Designing a minibinder against a fungal TAZ-type domain-containing protein

An exposed strand poses a double chemical problem: its nonpolar side chains need cover, while its backbone needs hydrogen-bond partners to replace any water displaced. This site, on a TAZ-type domain-containing protein from Agaricomycetidae, added a rim of charged residues. All structures and outcomes below were computed, and none came from a binding assay.

Target sequence: MCQQMAEGTRWTKCMHFQRHLVVAIVDCSLKTCSRSLQHPKGCRDPGCIQNFGEEIQKDVDSVDEYCFACRAAQDRARRNTSS

Starting binder: NYYKFSEEQFEELFERVIRKLKREGSRRAKRIIKIIKRALKRFRELIKEYSEDDEEFVEILYESIYEMFENFGLFEYLLNN

The 81-residue binder used its second and third helices to cover the target's strand from Q18 to I25, also reaching target F68 and charges such as E7, D61 and E65. Each round edited the best design so far, called the parent.

Round 1. R31L in helix 2 and N71D in helix 3 were together predicted to be advantageous. Binder R31 had lain against target V63 and formed a salt bridge with target E65. Leucine gave up the bridge, kept V63 and reached target W11. Position 71 retained its backbone hydrogen bond to target Q18. Better nonpolar cover was a plausible reason, though neither edit was tested alone. This design became the parent.

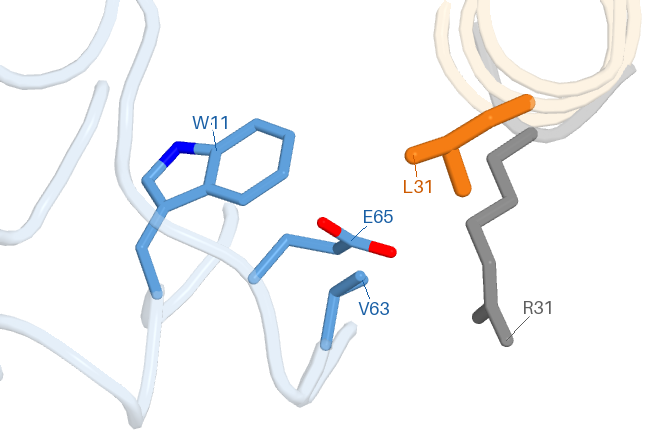
R31L beside target W11, V63 and E65, with the old side chain gray, the new one orange and target residues blue. Only one of the repeated predictions is pictured each time, with dashes for its possible hydrogen bonds; the description keeps to bonds found in a majority of the models.

Round 2. A39V in helix 2 and M68F in helix 3 were predicted to be tolerated. Both positions still touched target H20, valine also reached target L21, and binder F72 picked up target W11. The extra contact brought no clear gain, so the parent stayed.

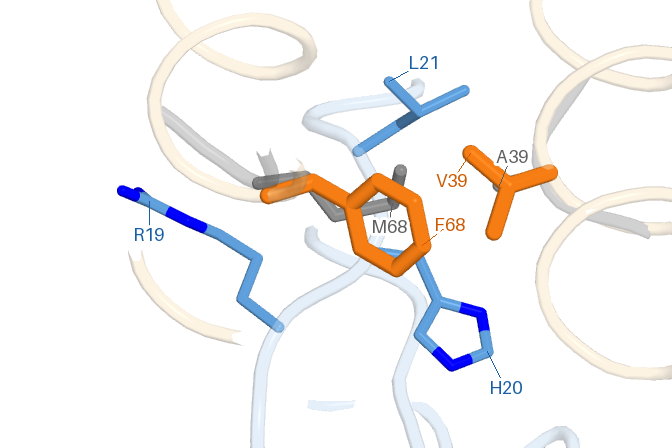
A39V and M68F with target R19, H20 and L21.

Round 3. R42H, L61I, S64E and F72Q gave a far poorer predicted binder, which was discarded. No reliable pose emerged. In the parent, binder R42 had paired with target E7, L61 had grazed target L21 and V22, S64 had hydrogen-bonded to the V22 backbone, and F72 had covered target Q18, H20 and F68. Crowding the strand with glutamate or removing the phenyl ring could each have been costly.

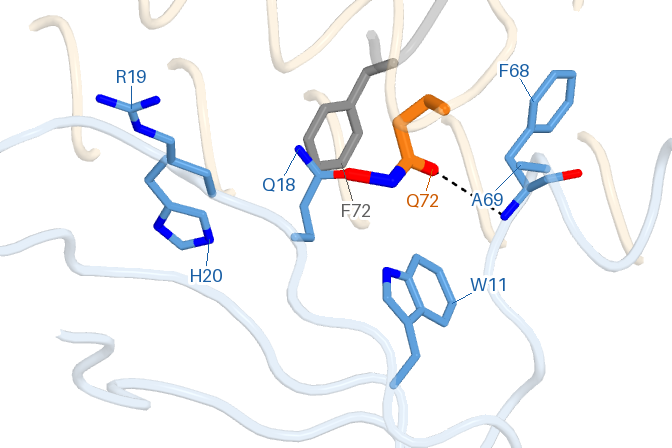
F72Q amid target W11, Q18, R19, H20, F68 and A69.

Round 4. The pair A39L and I60Y was predicted to be severely damaging and was dropped. Leucine stayed on target H20. In helix 3, binder I60 had touched target V22 and F52, but tyrosine held only V22, and binder S64 lost its packing against V22. The larger side chains may have kept the helices from seating closely.

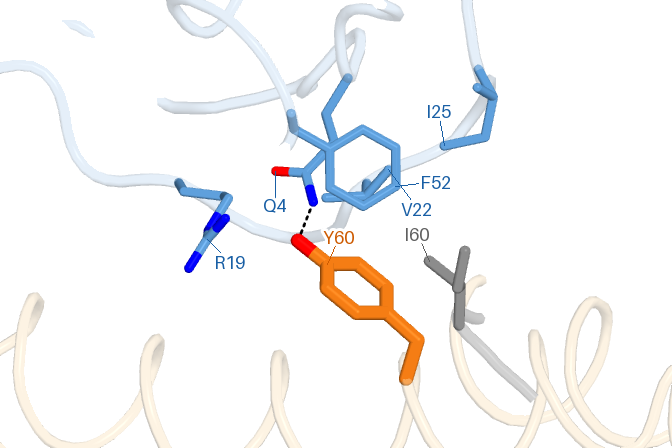
I60Y near target Q4, R19, V22, I25 and F52.

Round 5. I35P, A39V, F57L and I65V left predicted binding about level, and the parent stood. Proline traded target W11 and H20 for D61. In helix 3, leucine kept target A24 and I25 but released V22 and V23, while V65 still touched target L21. New contacts, including binder V39 on L21 and a hydrogen bond from binder Y50 to the target V23 backbone, may have offset the losses.

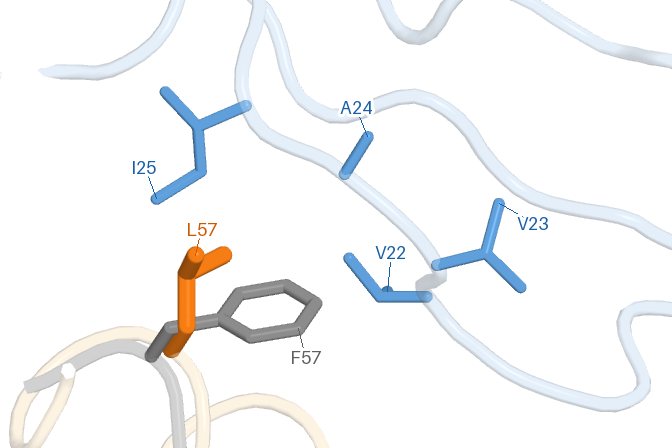
F57L beside target V22, V23, A24 and I25.

Round 6. E15R, I32L, K41R and S51K were predicted to be tolerated, without displacing the parent. Binder positions 15, 41 and 51 had no lasting contact with the target before or after. In helix 2, leucine replaced its isomer against target F68, a patch that apparently accepted either shape.

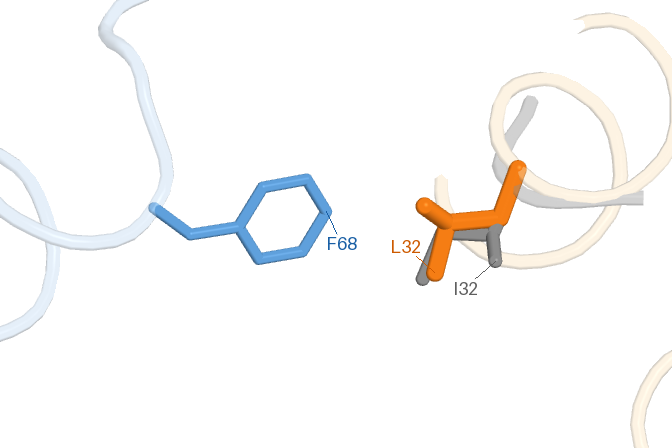
I32L next to target F68.

Round 7. With R27P and R38A in helix 2, predicted binding was essentially unchanged, and the parent was kept. Binder R27 lost its salt bridge to target E65, and R38 lost both its bridge to target D61 and its hydrogen bond to the target V60 backbone. Such rim interactions compete with water, which may explain why they could be spared.

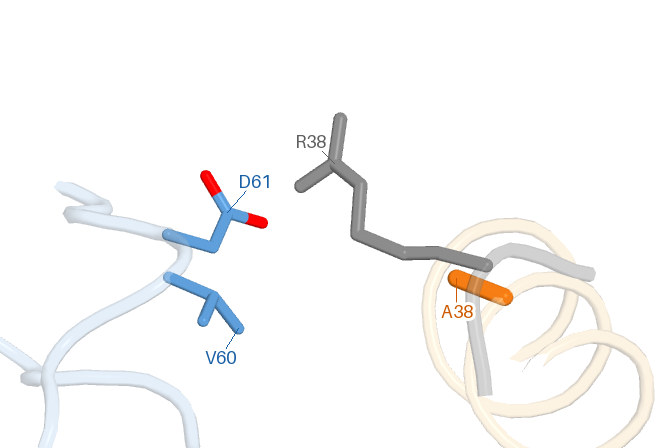
R38A with target V60 and D61.

Round 8. L46F with F57V made a much poorer predicted binder and was set aside. Position 46, in helix 2, still touched target V23. Binder F57 had spanned target V22 through I25, whereas valine held none of them. It was probably too short, although the added bulk at 46 could also have contributed.

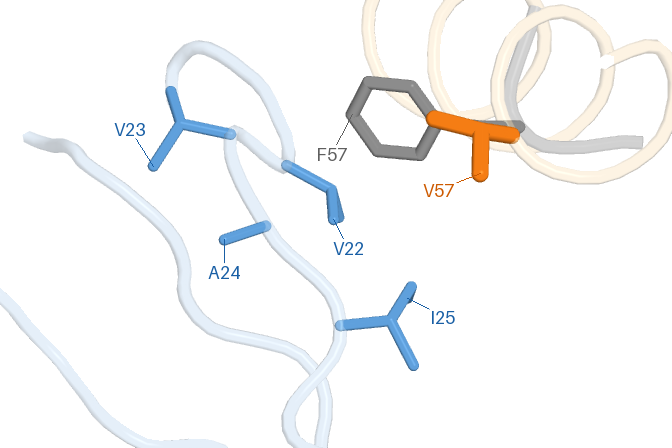
F57V opposite target V22, V23, A24 and I25.

Round 9. R27M and I65E were predicted to be damaging and were not kept. Methionine lost the bridge to target E65, and glutamate only brushed target L21, where binder I65 had packed. Since that bridge had been spared in round 7, the likelier cause was a carboxylate beside the nonpolar L21.

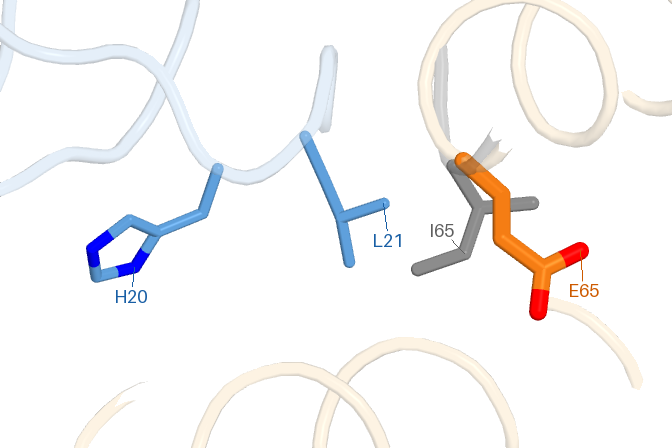
I65E near target H20 and L21.

Round 10. A far poorer predicted binder came from A39L, R42F, I65L and F72H, so the parent remained. The complex could not be placed with confidence. The replaced residues had contacted target H20, E7, L21 and the Q18/H20/F68 patch, respectively. A39L had also featured in round 4, suggesting limited room at 39 without proving it.

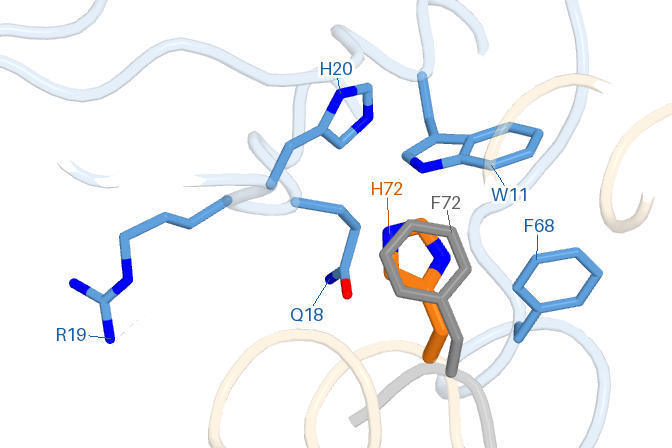
F72H amid target W11, Q18, R19, H20 and F68.

Round 11. K34R, F57L, V58T and L61I were jointly predicted to be advantageous. In helix 2, arginine formed a salt bridge with target D61 that lysine had not made. L57 narrowed its contact to target A24 and I25, T58 stayed clear of the target, and I61 still only grazed the strand. Meanwhile, binder R42 and L46 reached target L21, and binder I60 reached I25. The helices may have settled more snugly, but no single edit could be credited. This design became the parent.

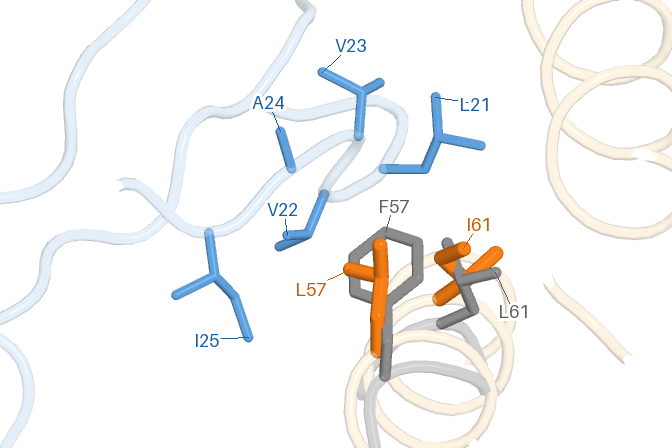
F57L and L61I along target L21, V22, V23, A24 and I25.

Round 12. R28W and R42W, both in helix 2, yielded a poorer predicted binder that was not retained. W28 kept target F68, added W11 and E65, and removed a positive charge near target R71. W42 reached target V23 but exchanged the salt bridge with target E7 for a hydrogen bond. Binder A39 left target H20, so the bulky rings may have shifted the helix.

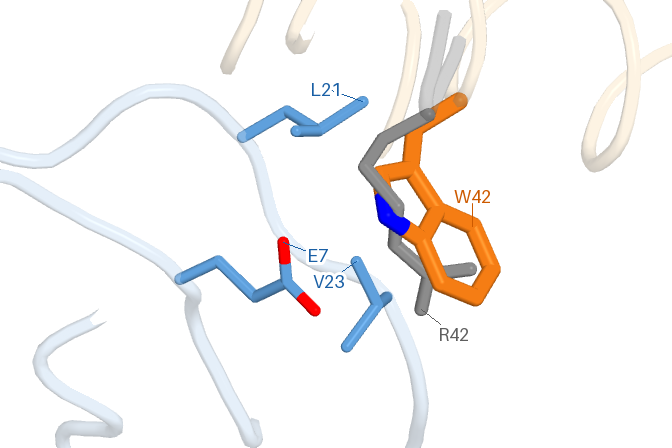
R42W with target E7, L21 and V23.

Round 13. The set L31K, I61Q, I65M and F72W was predicted to be damaging, leaving the parent in place. Lysine restored the bridge to target E65 but lost target W11. Glutamine hydrogen-bonded to the target V23 backbone, methionine stayed on L21, and tryptophan extended to target T9, W11 and the R19 backbone. Binder I35 also left W11, and R34 lost target D61. These helix 2 losses may have outweighed the gains.

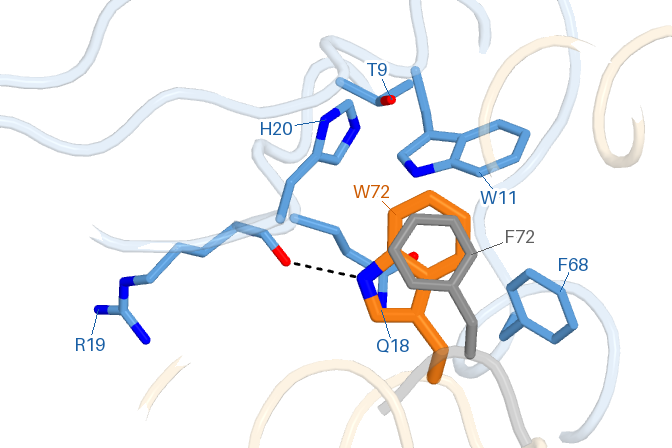
F72W among target T9, W11, Q18, R19, H20 and F68.

Round 14. L31F and L57Y were predicted to be strongly damaging and were rejected. Phenylalanine touched target V63 and E65 but no longer W11. Tyrosine kept target I25, gave up A24, and met V23, hydrogen-bonding to its backbone. Ring size alone could hardly explain the result at 57, where earlier parents had carried phenylalanine; the hydroxyl or the lost W11 contact might have mattered.

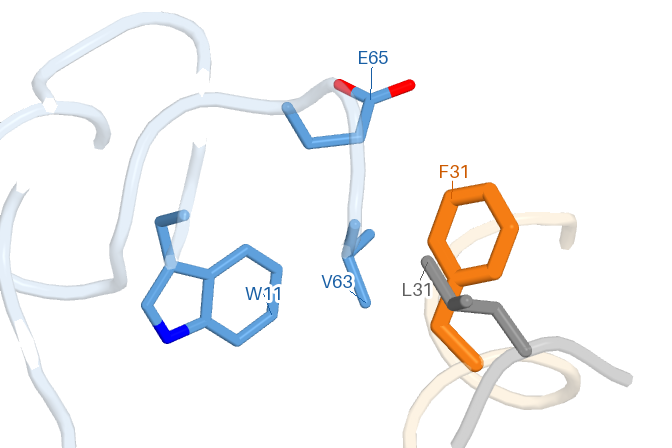
L31F beside target W11, V63 and E65.

Round 15. Four helix 3 edits, E56W, L57R, I60E and F72Y, produced a poorer predicted binder, and the parent stayed. W56 traded its salt bridge with target R35 for a bond to that residue's backbone and packing on I25 and L37. R57 scarcely reached target I25. E60 gained polar links to target Q4 and R35 but left V22, and Y72 bonded to the target Q18 backbone but left H20. Polar gains apparently did not repay the uncovering of the strand.

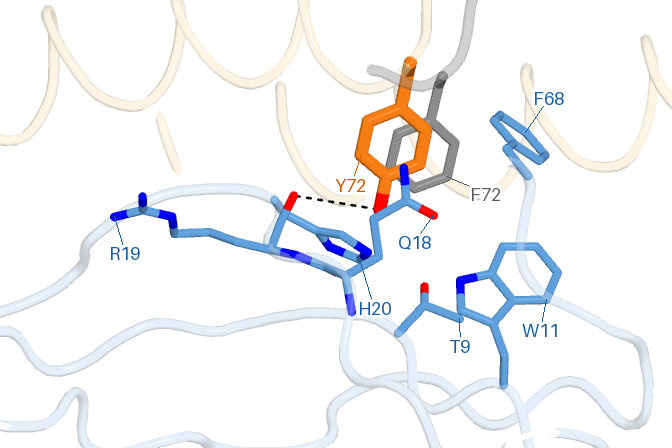
F72Y among target T9, W11, Q18, R19, H20 and F68.

Round 16. Q9D, K48S, I65H and F72W were predicted to be damaging and went no further. Binder positions 9 and 48 remained off the interface. Histidine kept target L21 and bonded to the H20 backbone, while tryptophan spread as in round 13. Binder L31 lost target W11, and R42 lost L21. In both designs, W72 reached W11 as a helix 2 residue left it, hinting at competition for that surface.

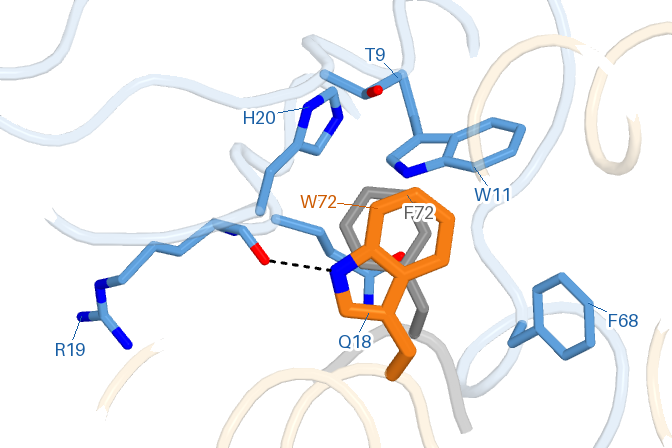
F72W with target T9, W11, Q18, R19, H20 and F68, the old binder overlaid on the new pose.

Round 17. L31E, I35L, L57I and M68K resulted in a far poorer predicted binder and were not adopted. Binder positions 31 and 35 both left target W11 for F68, with glutamate also pairing with target R71. I57 kept target A24 and I25. K68 stayed on target H20 and bonded to the R19 backbone, but binder D71 lost its bond to Q18. The losses at W11 and Q18 were plausible causes.

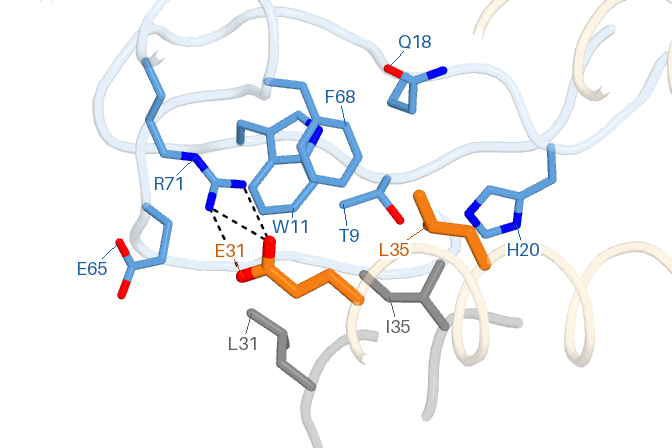
I35L and L31E near target T9, W11, Q18, H20, E65, F68 and R71.

The best design was that of round 11, carrying R31L, K34R, F57L, V58T, L61I and N71D. It had a confidently modelled interface and was a far better predicted binder than the start.

Final binder: NYYKFSEEQFEELFERVIRKLKREGSRRAKLIIRIIKRALKRFRELIKEYSEDDEELTEIIYESIYEMFEDFGLFEYLLNN

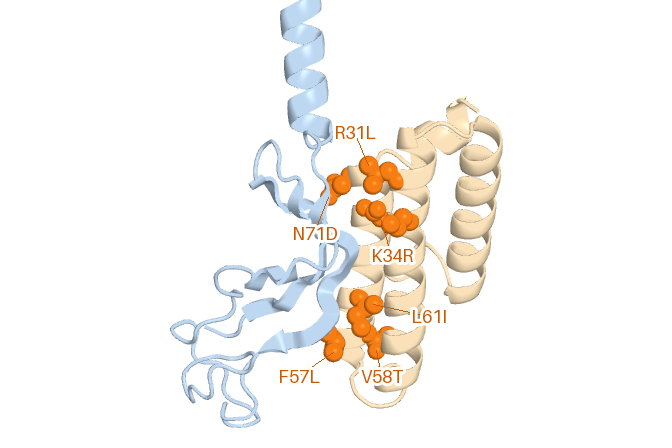
The final complex, with the target pale blue, the binder pale orange and side chains that differ from the start as orange spheres.

Because edits always came in groups, the preferences at single positions remained inferences. The predictions favored close, mostly aliphatic cover of target L21 through I25: leucine at binder 46 and 57, isoleucine at 60, and isoleucine or valine at 65, with a small serine at 64 bonding to the target V22 backbone. Around target H20 they favored alanine or valine at binder 39, methionine or phenylalanine at 68, and phenylalanine at 72. Binder L31 covered target W11 and V63, and isoleucine or leucine at 32 suited target F68.

At the rim, the favored design paired binder R34, R42, E56 and E67 with target D61, E7, R35 and R19, whereas binder R27 and R38 appeared dispensable. The predictions disfavored designs with charges at binder 57, 60, 64 or 65, a residue as short as valine at 57, leucine at 39, or replacements for L31, R42 or F72, even when the new side chain touched more of the target.